# Reading an antibody interface on a plant U-box domain

The surface this binder covers is a short helix and the loops around it, on the U-box domain of *Arabidopsis thaliana* U-box domain-containing protein 11. The helix offers aromatic and charged side chains, and the loops add several nonpolar ones. The binder is an antibody Fv.

Target sequence: TIPVDFLCPVSLELMKDPVIVATGQTYERAYIQRWIDCGNLTCPKTQQKLENFTLTPNYVLRSLISRWCAEHNIE

Starting design: VH: EVQLVESGGGLVQPGGSLRLSCAASGFTLSNYVMNWVRQAPGKGLEWVGEIFQNPPRITTHYAESVKGRFTISRDDSKNSLYLQMNSLKTEDTAVYYCARLPSPMGILRSPEDYIDPWGQGTTVTVSS VL: DIVMTQTPLSLSVTPGQPASISCKSSQSLLFMRTKTDLNWVLQKPGQSPQRLIYEISKRDSGVPDRFSGSGSGTDFTLKISRVEAEDVGVYYCMQTLLLPTFGQGTKLEIK

Predicted structure:
Amino acid sequence: TIPVDFLCPVSLELMKDPVIVATGQTYERAYIQRWIDCGNLTCPKTQQKLENFTLTPNYVLRSLISRWCAEHNIE
Amino acid sequence: EVQLVESGGGLVQPGGSLRLSCAASGFTLSNYVMNWVRQAPGKGLEWVGEIFQNPPRITTHYAESVKGRFTISRDDSKNSLYLQMNSLKTEDTAVYYCARLPSPMGILRSPEDYIDPWGQGTTVTVSS
Amino acid sequence: DIVMTQTPLSLSVTPGQPASISCKSSQSLLFMRTKTDLNWVLQKPGQSPQRLIYEISKRDSGVPDRFSGSGSGTDFTLKISRVEAEDVGVYYCMQTLLLPTFGQGTKLEIK
Repeated sequence: TIPVDFLCPVSLELMKDPVIVATGQTYERAYIQRWIDCGNLTCPKTQQKLENFTLTPNYVLRSLISRWCAEHNIE
Repeated sequence: EVQLVESGGGLVQPGGSLRLSCAASGFTLSNYVMNWVRQAPGKGLEWVGEIFQNPPRITTHYAESVKGRFTISRDDSKNSLYLQMNSLKTEDTAVYYCARLPSPMGILRSPEDYIDPWGQGTTVTVSS
Repeated sequence: DIVMTQTPLSLSVTPGQPASISCKSSQSLLFMRTKTDLNWVLQKPGQSPQRLIYEISKRDSGVPDRFSGSGSGTDFTLKISRVEAEDVGVYYCMQTLLLPTFGQGTKLEIK
């Protein structure tokens, strides 16, 4: 019942620290950071080259996930 | 044959420094994620840190227990891995292993990726 | 960090009998729907650790087929169908999906 938009495309788990990459996709920070650190130059979901490796917090999504978790009694 | 050999262990006082070395043979060290893992007497395995190539950068990560005190480096011309240990504490007493651990997200997929070599270990004792 | 929890921490087995070791991770070890980064490492007495199984169930070269791994997500098991004297040592589960972490270890002894 977890909305798919709240799941990291890499870990398939609910995101706690969602970050936006150069392609506009959002991932869990720890997973996308490790993806990049291991030498991968592409967005995992779109397979397009990442123009930069800046990870920008997705505060809107974090807020939505937090509210959803509170409404469903999830930590 | 793939082999890792550690050296440089010894007795050191708390607050002291020590540098461990790990010589690799049978593979090119810079193509892999390399790790230090330690084992305190009578205890389990504890990951210490890793170093890997993320071109053009070389990236290191450390366990929280050693962050800021330990530094991992590599000398590609000698195919060697190093662990610089500063501000040593008695709880750093352990056998230290260098190891090649899997790269689950990495692009290194040679047949050698099925080998997970560990060195024989080198003993560090931190005691006054 | 991903916490790896093993049970039991100690196991004493009659030769020829089966053994089972459980490992639970604090989060899923699944990577992009295709791989699960769960490894088993064996440290025999007086020796350095060596990998036994990778990707849940794949045996390293030279590992007898009496060793089998299973599990999914966060719940994993190592089984030895018939314990032999050379199987003594400490077994660790390990993940390298994020910063590497090990379970506490399970000491296997022959009684």

Every structure and outcome here is a computational prediction, with no laboratory measurement behind it. Binder residues carry H: or L: for the heavy or light chain, and target residues have no prefix. Numbering runs sequentially along each chain and follows no antibody scheme.

At the start, H:Glu50 forms a salt bridge with Arg34, H:His61 hydrogen-bonds to Asp37, and H:Met105 lies against Arg34, Trp35 and Cys38 on the helix. The light chain covers Tyr31 and the loop from Val10 to Glu13. Each mutant is compared with its parent, the best design so far.

## Mutant 1: leucine in place of both L:Phe31 and L:Arg33

Both replacements fall in CDR-L1, where L:Phe31 rests against Val10 and Trp35, and L:Arg33 against Leu12. Predicted binding is far weaker. The binder cannot be placed with confidence, so its new contacts are unknown. Losing the aromatic ring may be responsible, but the two changes cannot be separated.

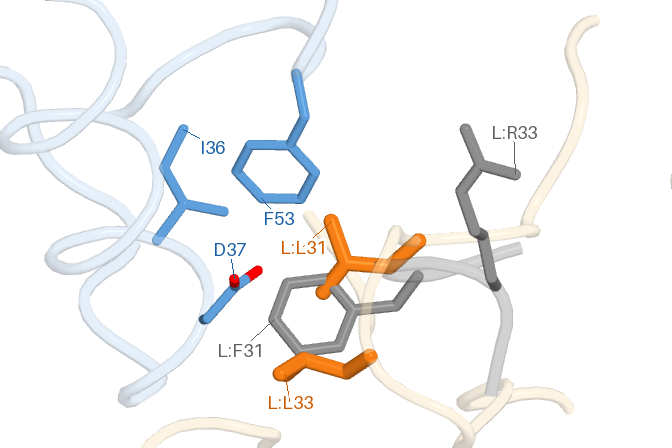
Leucines at L:31 and L:33 with Ile36, Asp37 and Phe53, the old binder overlaid on the new pose (old side chains gray, new orange, target blue). Dashes in these pictures mark polar contacts in a single prediction; some don't hold up in repeat predictions, and the text doesn't count them.

## Mutant 2: leucine in place of H:Phe52, glycine in place of L:Arg33

H:Phe52, in CDR-H2, covers Asp37 and Cys38, while L:Arg33 meets Leu12. The pair outperforms the start in silico and becomes the parent. H:Leu52 keeps the Asp37 contact, L:Gly33 only grazes Val10 and Leu12, and H:Met105 now reaches Tyr31. Smaller side chains may let the loops settle better, though neither replacement can take sole credit.

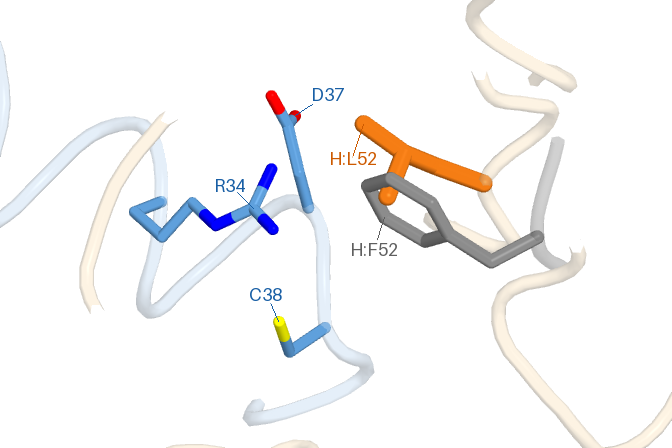
Leucine in place of H:Phe52, with Arg34, Asp37 and Cys38.

## Mutant 3: isoleucine in place of H:Pro56

This CDR-H2 proline has no consistent contact with the target. Predicted binding is slightly stronger, and the replacement is kept. H:Ile56 touches Phe53 in a target loop, although the small gain may simply come from freeing the backbone of proline's constraint.

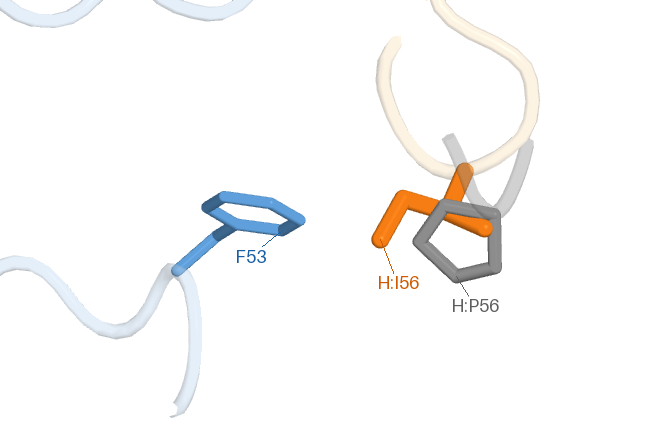
Isoleucine in place of H:Pro56, with Phe53.

## Mutant 4: phenylalanine in place of H:Met105

From CDR-H3, the methionine contacts Tyr31, Arg34, Trp35 and Cys38, and its backbone hydrogen-bonds to Asn40. The calculation finds little difference, so methionine stays. The ring trades Tyr31 for Val10. Meanwhile, L:Phe31 loses Val10 and Trp35, L:Met32 gains Trp35, and H:Ile56 leaves Phe53. The two binder phenylalanines may be competing for one nonpolar patch.

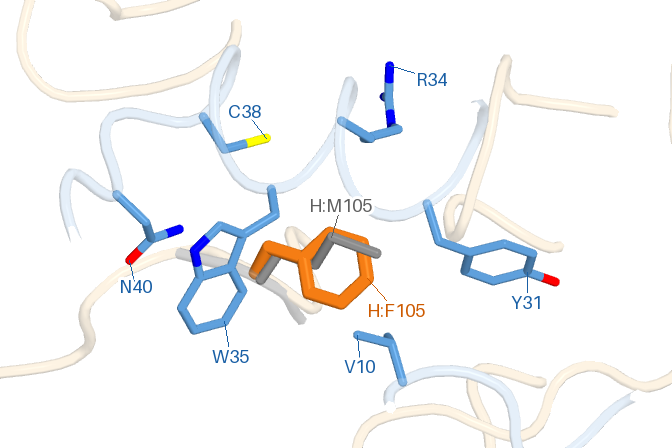
Phenylalanine in place of H:Met105, with Val10, Tyr31, Arg34, Trp35, Cys38 and Asn40.

## Mutant 5: tyrosine in place of L:Phe31, phenylalanine in place of L:Leu98

L:Phe31 sits on Val10 and Trp35, and L:Leu98, in CDR-L3, on Ala30, Tyr31 and Arg34. This mutant is a poorer predicted binder and is set aside. L:Phe98 retains the leucine's partners, but L:Tyr31 leaves Trp35 and only brushes the target. The hydrogen bond from L:Gln27 to the target's Tyr31 also disappears. The added hydroxyl plausibly suits the nonpolar patch poorly, though either replacement could contribute.

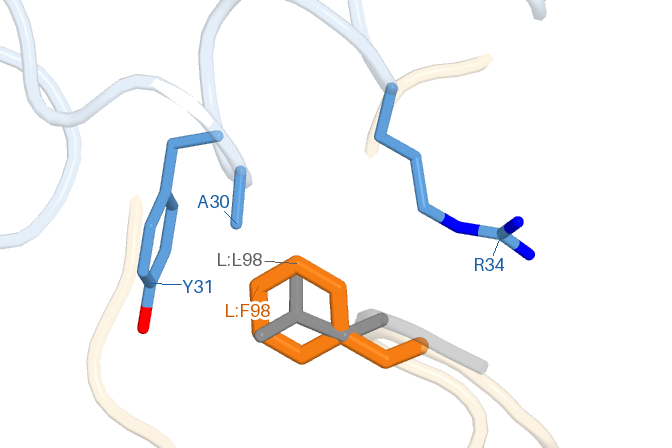
Phenylalanine in place of L:Leu98, with Ala30, Tyr31 and Arg34.

## Mutant 6: glutamate in place of H:Met105, phenylalanine in place of L:Met32

H:Met105 spans the helix from Tyr31 to Cys38. L:Met32 touches Val10 and Pro44 and shares a backbone hydrogen bond with Val10. The calculation strongly disfavors the pair, and the parent stands. L:Phe32 preserves that bond and contacts Trp35 and Pro44, whereas H:Glu105 scarcely reaches Trp35 and Asn40. The likelier cause is the glutamate, since burying a charge among nonpolar groups is costly.

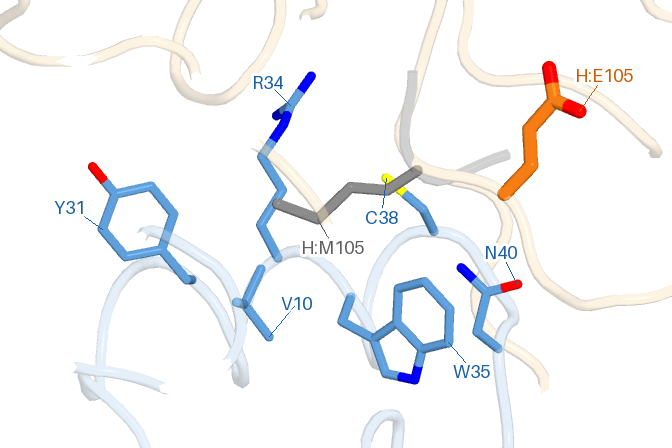
Glutamate in place of H:Met105, with Val10, Tyr31, Arg34, Trp35, Cys38 and Asn40.

## Mutant 7: glutamate in place of H:Gly106

This CDR-H3 glycine makes no lasting target contact. The mutant is a better predicted binder and takes over as parent. H:Glu106 lies against Cys38, H:Gln53 gains a backbone hydrogen bond with Gly39, and H:Pro55 meets Leu41, while L:Leu98 releases Ala30. Having a side chain here probably adds contact surface and steadies the loop.

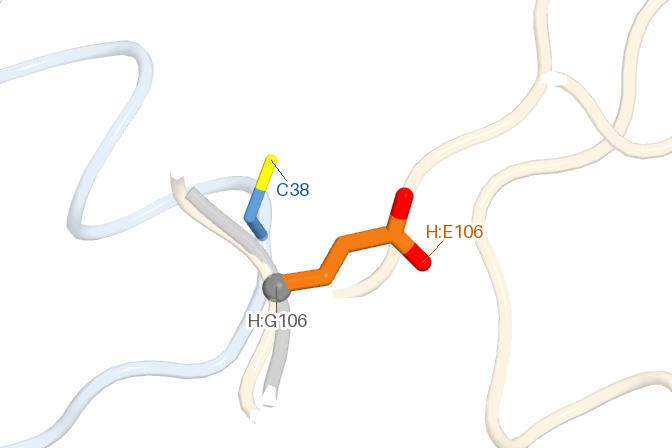
Glutamate in place of H:Gly106, with Cys38.

## Mutant 8: tyrosine in place of L:Gly33

The glycine only skims Leu12. With tyrosine, predicted binding is weaker, so glycine remains. The ring does settle against Leu12, and H:Ile107 gains Trp35, but the bond between H:Gln53 and Gly39 is lost. Bulk here may shift the binder's seating at a cost that the added contacts do not repay.

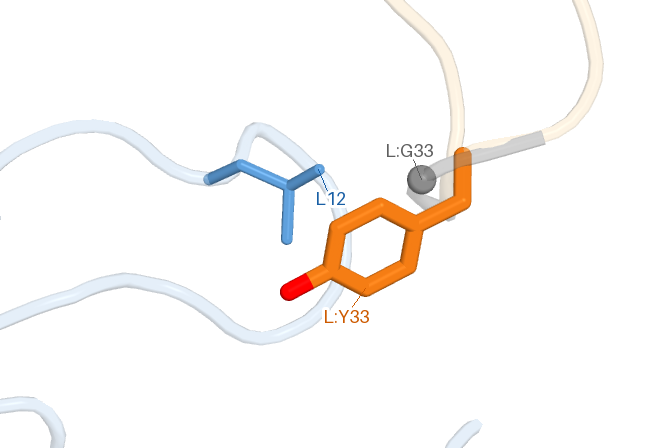
Tyrosine in place of L:Gly33, with Leu12.

## Mutant 9: proline in place of H:Ile107, valine in place of H:Leu108

In CDR-H3, H:Ile107 lightly touches Asn40, and H:Leu108 has no regular target partner. The calculation favors this mutant, and both replacements are carried forward. H:Pro107 rests on Asn40, H:Val108 stays clear of the target, and H:Leu52 picks up Cys38. Proline may hold the loop in a suitable shape, although an indirect contribution from valine is possible.

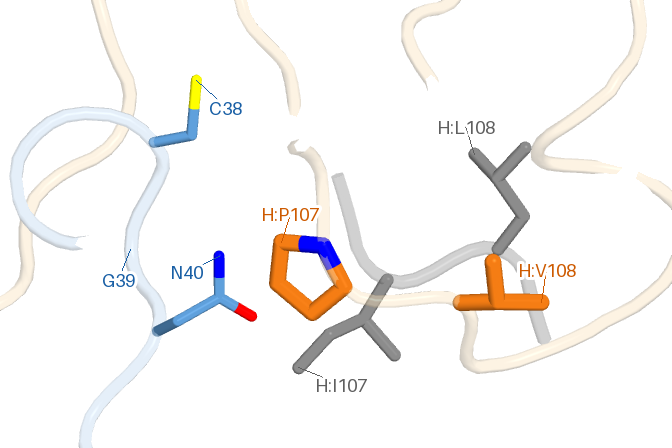
Proline at H:107 and valine at H:108, with Cys38, Gly39 and Asn40.

## Mutant 10: lysine in place of H:Gln53, phenylalanine in place of H:Met105

In this parent, H:Gln53 only grazes Asp37, Cys38 and Gly39, while H:Met105 still spans the helix. The combination underperforms in silico and is dropped. Lysine remains as peripheral as glutamine, and phenylalanine adds Val10. However, H:Leu52 and H:Glu106 lose Cys38, and L:Leu98 loses Arg34. The rigid ring, tolerated earlier, may crowd the remodelled CDR-H3, though lysine's part is not isolated.

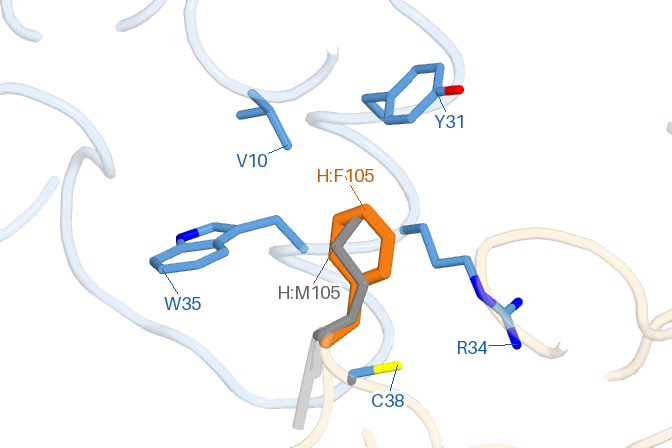
Phenylalanine in place of H:Met105, with Val10, Tyr31, Arg34, Trp35 and Cys38.

## Mutant 11: glutamate in place of H:Ile56, glutamine in place of H:Glu106

H:Ile56 contacts Phe53, and H:Glu106 contacts Cys38. Predicted binding is about the same, and the parent is retained. H:Glu56 hardly meets Phe53, but H:Gln106 holds on to Cys38, suggesting that H:106 does not need a charge. New hydrogen bonds from H:Asn54 to Ile36 and Asp37 may offset contacts lost elsewhere.

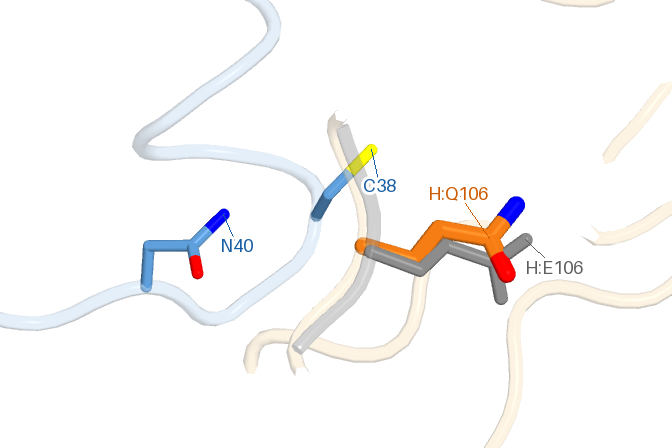
Glutamine in place of H:Glu106, with Cys38 and Asn40.

## Mutant 12: valine in place of H:Asn54

This CDR-H2 asparagine lies against Asp37. The mutant runs level with the parent in silico and is not adopted. Valine makes the same contact, and H:Pro55 gains Phe53, so the asparagine's amide appears dispensable.

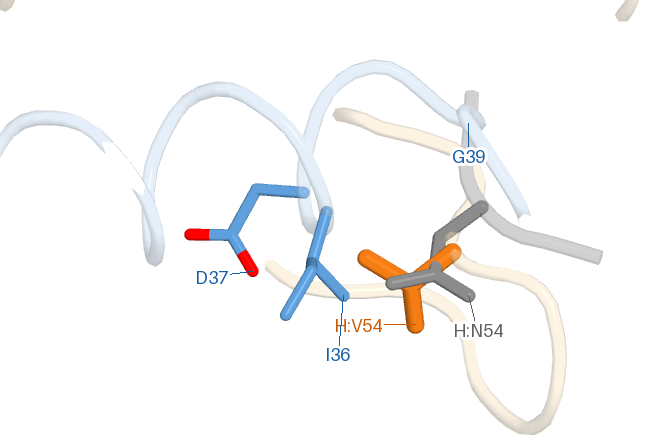
Valine in place of H:Asn54, with Ile36, Asp37 and Gly39.

## Mutant 13: tryptophan in place of H:Ile56, isoleucine in place of L:Leu97

H:Ile56 touches Phe53, and L:Leu97, in CDR-L3, touches Tyr31. The calculation has no clear preference, leaving the parent in place. Tryptophan reaches Leu41 as well as Phe53, and L:Ile97 keeps Tyr31, but H:Leu52 and H:Met105 lose Cys38. Gains at the rim may be cancelled by losses at the centre.

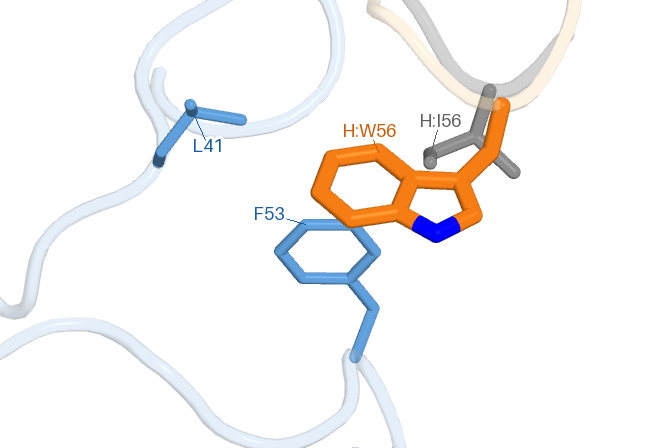
Tryptophan in place of H:Ile56, with Leu41 and Phe53.

## Mutant 14: lysine in place of H:Gln53, threonine in place of H:Arg57

Both CDR-H2 residues make only glancing contacts, H:Gln53 with Asp37 through Gly39 and H:Arg57 with Gln33 and Asp37. Predicted binding hardly moves, and neither replacement is kept. H:Lys53 lies against Cys38 and Gly39 and forms backbone hydrogen bonds with Asp37 and Gly39, while H:Thr57 has no steady partner. The richer contacts do not explain the flat result.

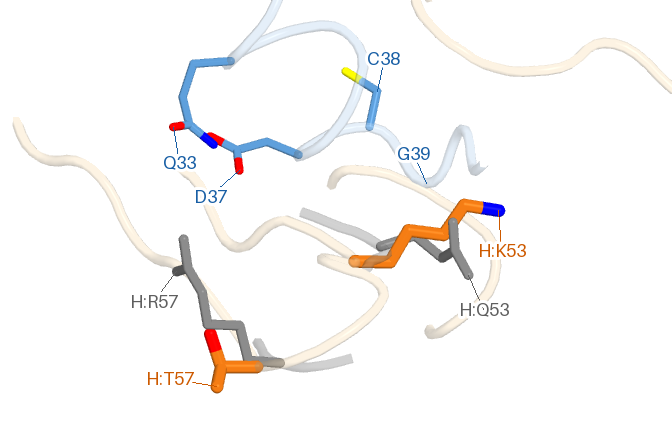
Lysine at H:53 and threonine at H:57, with Gln33, Asp37, Cys38 and Gly39.

## Mutant 15: aspartate in place of H:Ile56

The isoleucine offers a nonpolar surface to Phe53. The mutant is a comparable predicted binder, so the parent continues. Aspartate makes no sustained target contact, which suggests that touching Phe53 contributes little.

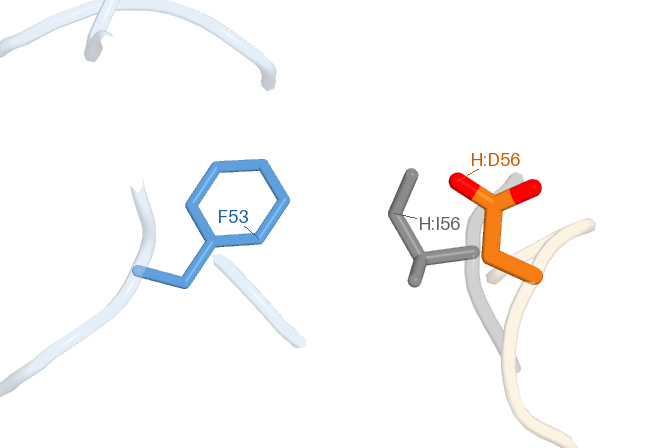
Aspartate in place of H:Ile56, with Phe53.

## Mutant 16: leucine in place of L:Ile56

This light-chain isoleucine sits in CDR-L2 without a regular target contact. The outcome in silico is essentially a tie, and isoleucine stays. Leucine does not engage the target either, probably why so conservative a change matters little.

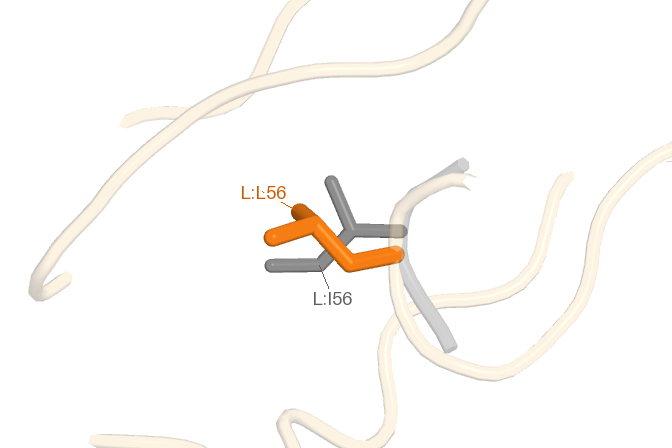
Leucine in place of L:Ile56, with no target residue near enough to draw.

## The best design and what the target asks for

Mutant 9 is the best design overall and a far better predicted binder than the start. It carries H:Leu52, H:Ile56, H:Glu106, H:Pro107, H:Val108 and L:Gly33, and its interface is modelled with confidence.

Final design: VH: EVQLVESGGGLVQPGGSLRLSCAASGFTLSNYVMNWVRQAPGKGLEWVGEILQNPIRITTHYAESVKGRFTISRDDSKNSLYLQMNSLKTEDTAVYYCARLPSPMEPVRSPEDYIDPWGQGTTVTVSS VL: DIVMTQTPLSLSVTPGQPASISCKSSQSLLFMGTKTDLNWVLQKPGQSPQRLIYEISKRDSGVPDRFSGSGSGTDFTLKISRVEAEDVGVYYCMQTLLLPTFGQGTKLEIK

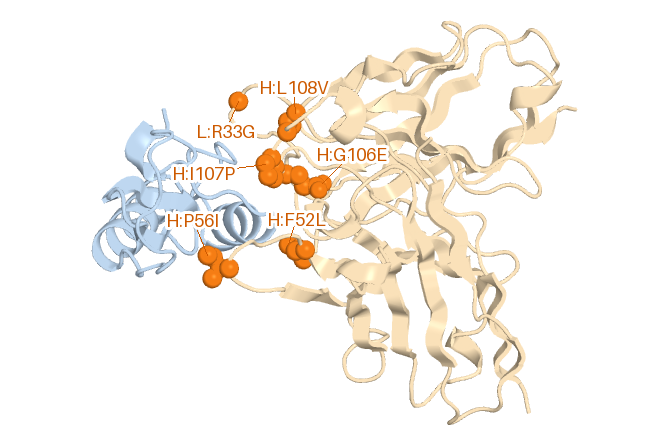
The final complex, with the target pale blue, the binder pale orange and side chains that differ from the start as orange spheres.

The predictions favor a nonpolar centre, with flexible methionine at H:105 across Tyr31, Arg34, Trp35 and Cys38, and phenylalanine at L:31 against Val10 and Trp35. Aliphatic residues at L:97 and L:98 cover Tyr31. Around this centre, the best design keeps the H:Glu50 salt bridge to Arg34, whose contribution is untested, and backbone hydrogen bonds to Val10 and Asn40.

They also favor a side chain at H:106 that reaches Cys38, whether glutamate or glutamine, and glycine at L:33. Leucine at H:52 and proline at H:107 are supported as members of paired replacements. H:54 accepts valine, and H:56 accepts nonpolar and acidic residues alike, with proline slightly behind.

The calculations argue against bulk at L:33, even when it adds contacts. On the less direct evidence of paired replacements, they also argue against putting a negative charge at H:105 or exchanging L:Phe31 for a smaller or more polar side chain.